# Fitting a minibinder to a single-stranded DNA-binding protein

The target is a single-stranded DNA-binding protein from Actinomycetota, a kind of protein that coats exposed DNA during replication and repair.

Target sequence: MNTIQLIGRLTKDPELRYTNGGTATTTLRLAIPRRKRDGEEQPPVYVDVVTFAKQAEAIAEHLSKGRRVAVTGRLEYREWKGQDDSPHSKHEVVADGVEFLDPPKSTTNGDAPAEPAYAGGEEPF

The binder is a helical miniprotein of 63 residues.

Starting design: QSAYNLLREAMRANRRGLRDDALRYYRRAIEAAERAIATGEPEVVDEARPMLNVVRRRYRALQ

Predicted complex (target, then binder):
């Protein structure tokens, strides 16, 4: 089983890029809050979430820094070489779906947002 | 990068049916991507060239 469910806020604007074949990719960097430990605040967990094709373009169009999202996806690992042929690797979440969680006013999570609630290639849940 | 931001604005204008605004944003995105390629920096060129190809195609299709 390989599934991840996350709720967090974008730390910066989405990064939209295109492959040589013209496929869109968008990377979100999320700050995931942690539980307090011994009464102390913990730094958030930072994670990159990758989306593709029409989902990637919709996310780049609708989201910006500070927006709150729910992500369902899978953990993936990739490796590449830098410009100086140095090895690089990272774990990423590949999104199956991204849900926009910001409400239209100061209310708790779970209210219908004022913006599109879903951006992806599949229907929400 | 400013080309990505202009493409984002073009997509938003196009979704709203604002064709003239979308075309203007696409044209500005093309110009920004062309300036990025003109720097000659390999990383910048490699990012900008695939984007320029996509934006040009969309610009033509919307005209």

The site on the target includes a strand running from E15 to T19, a helix bearing E57, A60, E61 and H62, and nearby loop residues such as D13, P14 and L63. The binder meets it with helices 1 and 3. Each mutant carries one replacement in the binder, made in the best design so far and compared with it. All structures and changes in binding described here are predictions, not measurements.

## Against the target's strand and helix

L7, on the binder's helix 1, packs against the target's Y18. What happens when L7F puts an aromatic ring there? The mutant is predicted to impair binding. It has no reliable docked position, so its contacts cannot be read. Aromatic rings often pair well, but the space here may be too tight for phenylalanine.

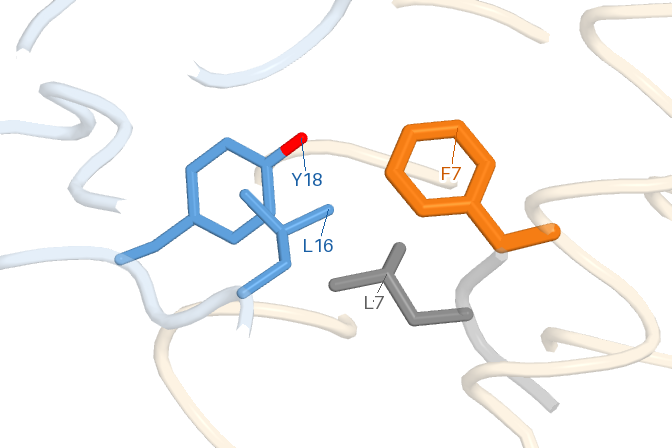
L7F beside the target's L16 and Y18, with the old side chain in gray, the new one in orange and target residues in blue. These views use one predicted model apiece and draw its polar contacts as dashes; a bond that most other predictions lack is treated as absent in the text.

The binder's R8, one residue along, forms a salt bridge with the target's D13 and a hydrogen bond to the backbone of its A60. How does the charge reversal R8E fare? It is predicted to be harmful, and the binder's placement becomes uncertain. Glutamate would probably repel the aspartate, and it cannot donate a hydrogen bond to a backbone carbonyl.

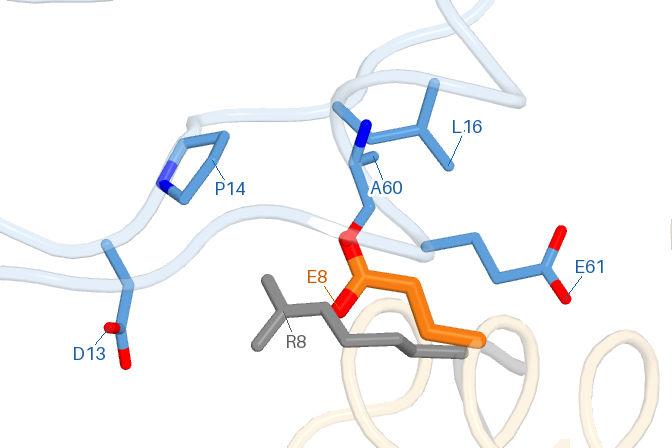
R8E laid onto the earlier design's pose, with the target's D13, P14, L16, A60 and E61.

On helix 3, the binder's V54 also rests on the target's Y18. Does V54M, which stays nonpolar but reaches farther, suit that spot? This replacement is predicted to impair binding. No dependable arrangement of the complex emerges, perhaps because the longer side chain crowds a ring that valine already reaches.

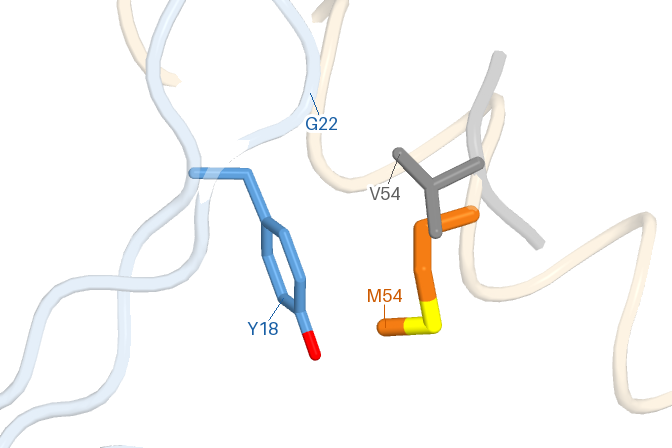
V54M near the target's Y18 and G22.

Back on helix 1, R15 lies against the target's E61 and forms a salt bridge with it. What does R15W do? Tryptophan is predicted to be harmful, leaving the binding pose unresolved. Its broad ring offers packing surface, but that probably cannot make up for the lost positive charge, and it may not fit.

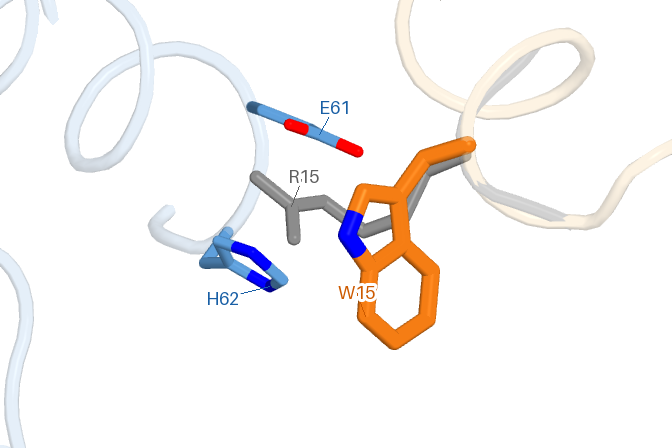
R15W laid onto the earlier design's pose, with the target's E61 and H62.

The binder's M11 packs against the target's E57 and E61. How does the small, polar serine of M11S compare? The change is predicted to impair binding, and the model cannot place the mutant with confidence. Glutamates have nonpolar stems beneath their charged tips, and serine is likely too short to cover them as methionine does.

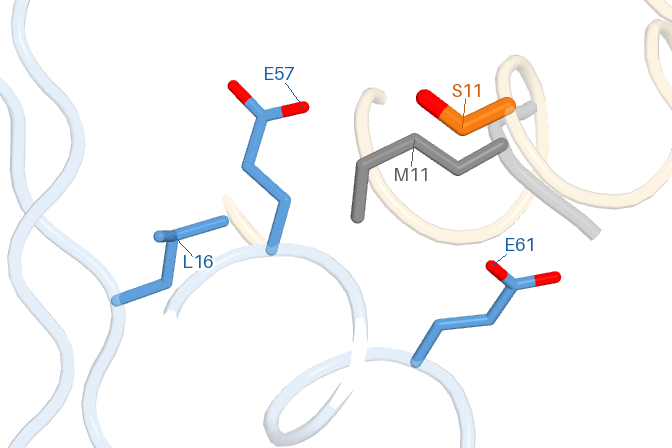
M11S with the target's L16, E57 and E61.

## Polar side chains around the site

E43, on the binder's helix 3, packs against the target's Q83 and hydrogen-bonds to it. What follows from E43N, which shortens the side chain and removes its charge? It is predicted to be harmless, with no clear gain. N43 keeps the hydrogen bond but loses the packing, while the binder's Y4 gains a hydrogen bond to the backbone of the target's P14. The charge seems dispensable here. The starting design remains the best so far.

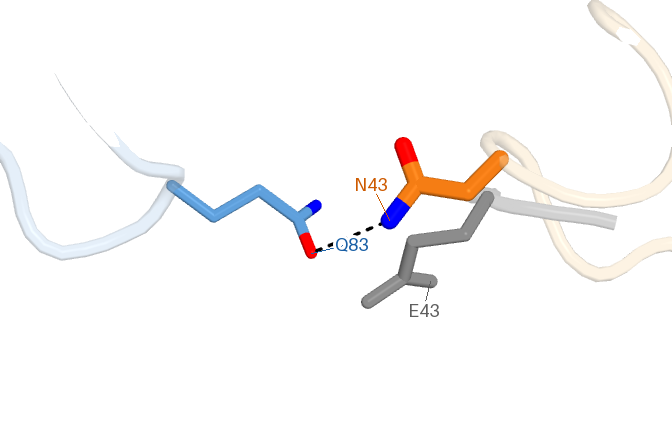
E43N next to the target's Q83.

The binder's R12, on helix 1, packs against the target's E61 without forming a salt bridge. Does its charge matter when R12E reverses it? The mutant is predicted to impair binding and yields no trustworthy pose. A likely cause is repulsion between the new glutamate and the acidic residue it would face.

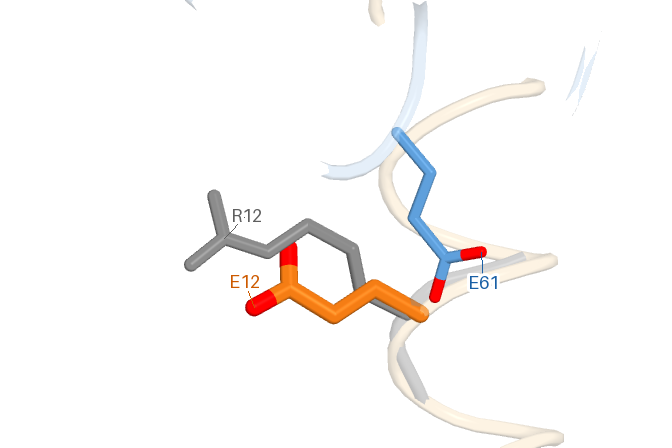
R12E laid onto the earlier design's pose, with the target's E61.

On helix 3, the binder's E47 forms a salt bridge with the target's R17. What if E47D keeps the charge on a shorter side chain? This is predicted to improve binding, and the mutant becomes the best design so far. D47 retains the salt bridge, and the binder's Y4 gains a hydrogen bond to the backbone of the target's P14. That bond also appears with E43N, without benefit, so it is a doubtful explanation. Aspartate may simply hold the charge in place with less flexibility.

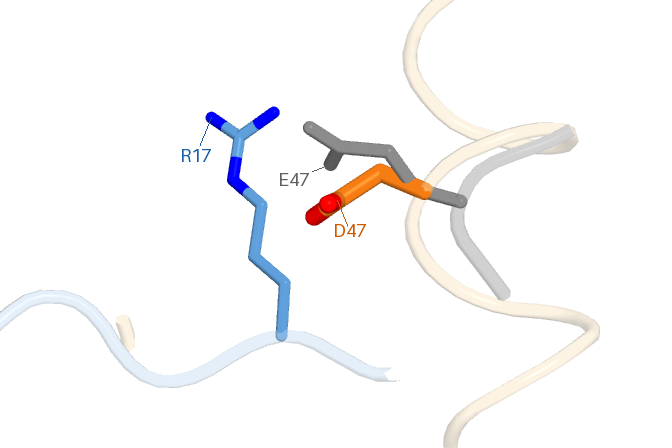
E47D opposite the target's R17.

Farther along helix 3, R58 makes a salt bridge with the target's E57. How does R58K, exchanging one positive side chain for another, affect the design? Lysine is predicted to be helpful and is carried forward with D47. The salt bridge persists. The binder's Y4 gives up its bond to the target's P14 and packs on R17 and Y18, while the binder's R8 gains packing on the target's D13. The benefit may come from this resettling of the interface more than from lysine itself.

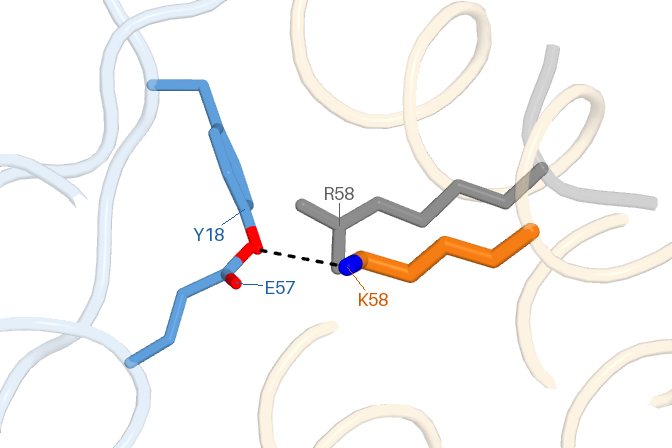
R58K with the target's Y18 and E57.

In this design, the binder's R12 packs on the target's E61 and hydrogen-bonds to the backbone at E61 and L63. Can the neutral, polar side chain of R12Q do the same job? The replacement is predicted to be harmful. Q12 keeps the contacts with E61 but loses the bond to L63, although the binder's Y4 gains one to the backbone of the target's Y18. Taken with R12E, this suggests that arginine's reach and positive charge both suit the position.

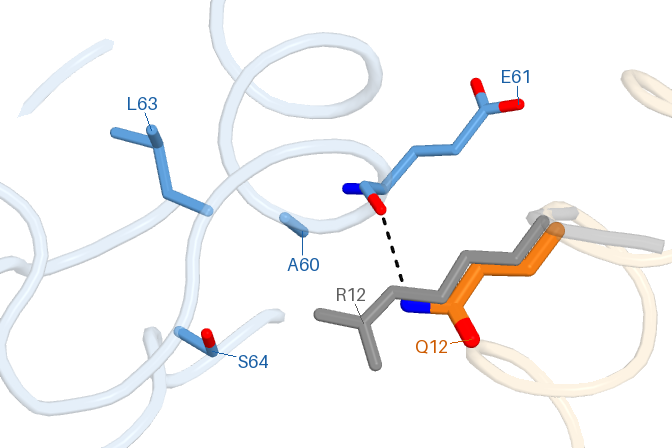
R12Q among the target's A60, E61, L63 and S64.

The binder's R57, on helix 3, only grazes the target's G22. What changes with R57Q? Binding is predicted to stay about the same. Q57 makes no lasting contact with the target, so the arginine probably contributes little. With no gain, the replacement is not kept.

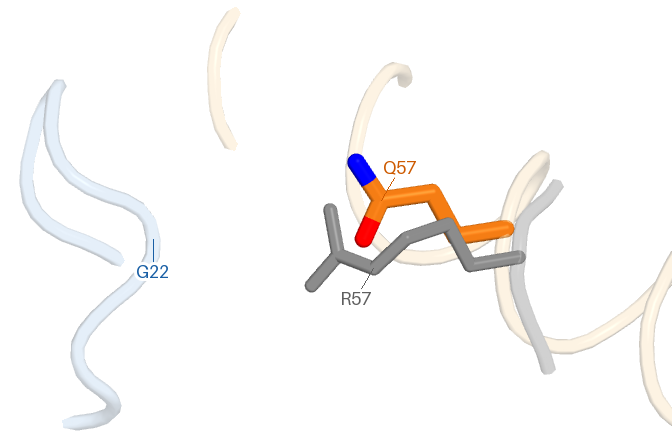
R57Q near the target's G22.

## Along the binder's helix 1

The binder's R16 has no persistent contact with the target. What does a tyrosine bring in R16Y? It is predicted to impair binding. Y16 just brushes the target's P113, outside the main site. The binder's M11 gains packing on the target's E57, while the binder's R8 loses its packing on D13. These shifts do not clearly explain the result, though losing a positive charge near an acidic surface could contribute.

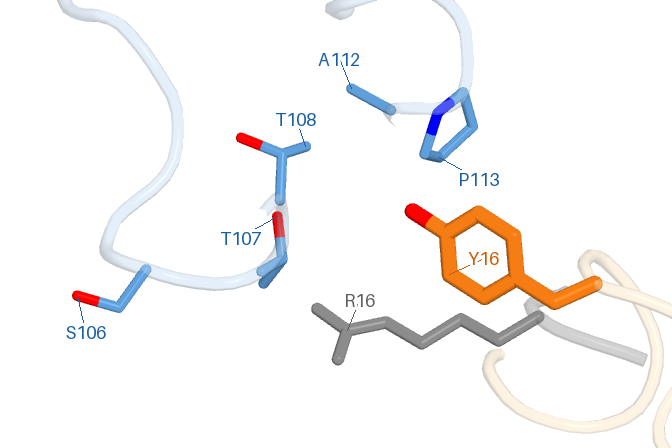
R16Y with the target's S106, T107, T108, A112 and P113.

By now the binder's R8 packs on the target's D13 and A60, forms a salt bridge with D13, and hydrogen-bonds to the backbone at A60 and L63. How does R8M, long but uncharged, perform? Methionine is predicted to be harmful. Of those contacts only the packing on A60 survives, and the binder's R12 also stops packing on the target's E61. Since glutamate is unfavorable too, the position seems to depend on arginine's positive, hydrogen-donating tip.

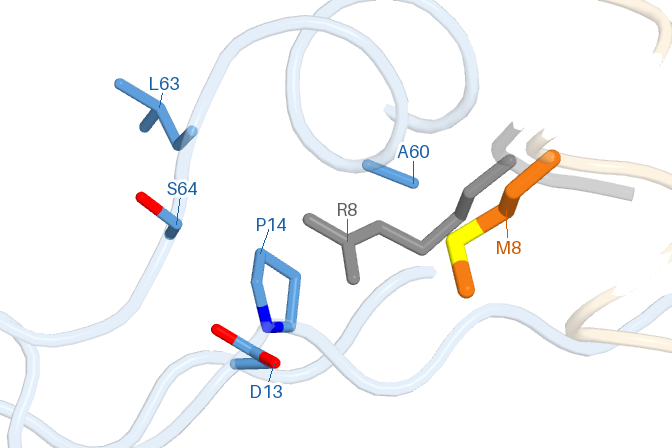
R8M with the target's D13, P14, A60, L63 and S64.

Near the start of helix 1, Y4 lies across the target's L16, R17 and Y18. What happens when Y4L trades the ring for a smaller nonpolar group? The mutant is predicted to be harmless but no better, and is set aside. L4 packs only on L16. The binder's R8 gains a hydrogen bond to the backbone of the target's P14 and loses packing on D13, while the binder's P50 loses touch with the target's T19 and N20. Tyrosine's broad contact apparently brings little net benefit.

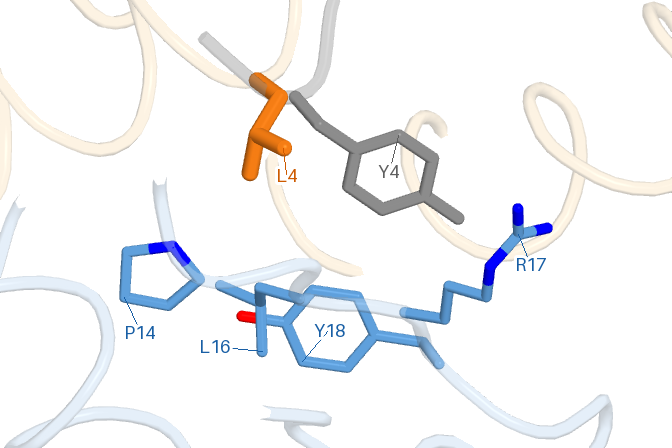
Y4L beside the target's P14, L16, R17 and Y18.

The binder therefore still has Y4 packed along that same strand. What about Y4S, which leaves only a short side chain with a hydroxyl? This mutant is predicted to improve binding by a large margin and becomes the best design so far. S4 hydrogen-bonds to the backbone of the target's L16. The binder's R8 gains packing on the target's P14, and its R15 loses packing on E61. Serine may let the helix settle against the strand and satisfy a backbone group, a combination that neither tyrosine nor leucine seems to offer.

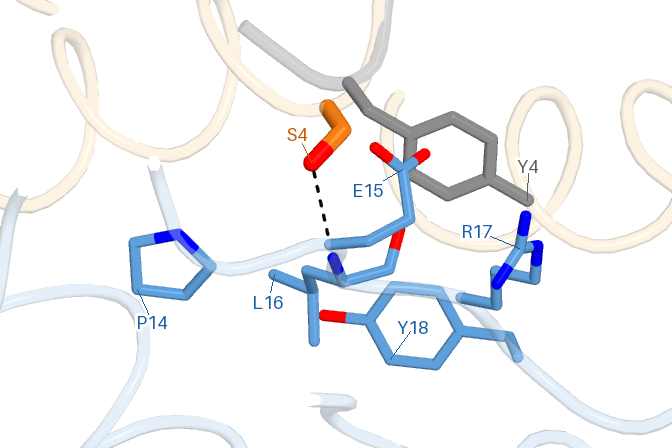
Y4S beside the target's P14, E15, L16, R17 and Y18.

## Where helix 3 meets the target's helix

The binder's K58 still forms a salt bridge with the target's E57. With S4 in place, what does restoring arginine through K58R do? It is predicted to leave binding essentially unchanged, so lysine stays. R58 makes the same salt bridge, while the binder's R15 loses a hydrogen bond to the target's H62. Lysine's earlier advantage thus appears to depend on the rest of the design.

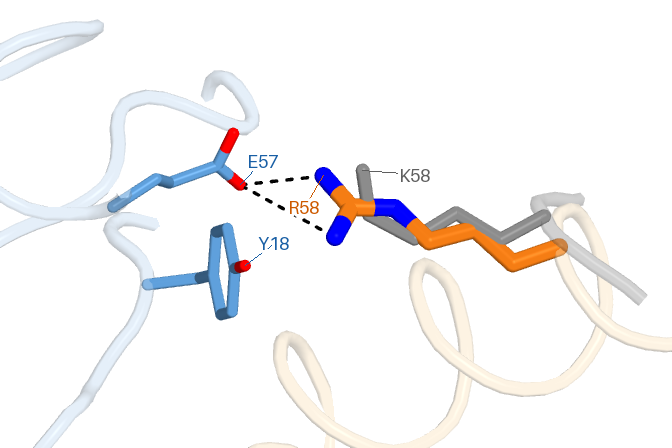
K58R with the target's Y18 and E57.

## The interface as a whole

The best design overall is Y4S+E47D+R58K. It has a confidently modelled interface and is predicted to bind far better than the starting design.

Final design: QSASNLLREAMRANRRGLRDDALRYYRRAIEAAERAIATGEPEVVDDARPMLNVVRRKYRALQ

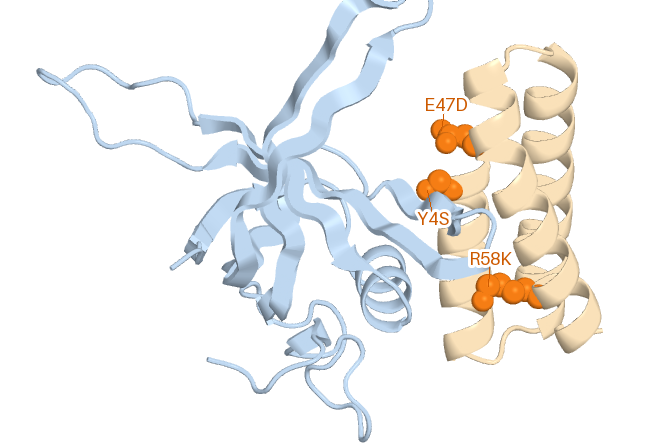
The whole final complex, with the target in pale blue, the binder in pale orange and the side chains that differ from the start as orange spheres.

Along the target's strand, the predictions favor a small hydrogen-bonding residue at binder position 4, where serine engages the backbone of L16 and gives the largest predicted gain. The target's Y18 is met by the binder's nonpolar L7, P50, M51 and V54, and enlarging L7 or V54 is disfavored. Opposite the target's R17, aspartate is preferred to glutamate at position 47.

Around the target's acidic D13, E57 and E61, the predictions favor positive charge. The binder's R8 and R12 also donate hydrogen bonds to the target's backbone, R15 engages its E61 and H62, and either lysine or arginine at position 58 pairs with its E57. Among them, the binder's M11 supplies long nonpolar packing that serine does not replace. Binder positions 43 and 57 tolerate the neutral amides tried. What the predictions most consistently argue against is giving up the arginines at binder positions 8, 12, 15 and 16 for the acidic or uncharged side chains tested there.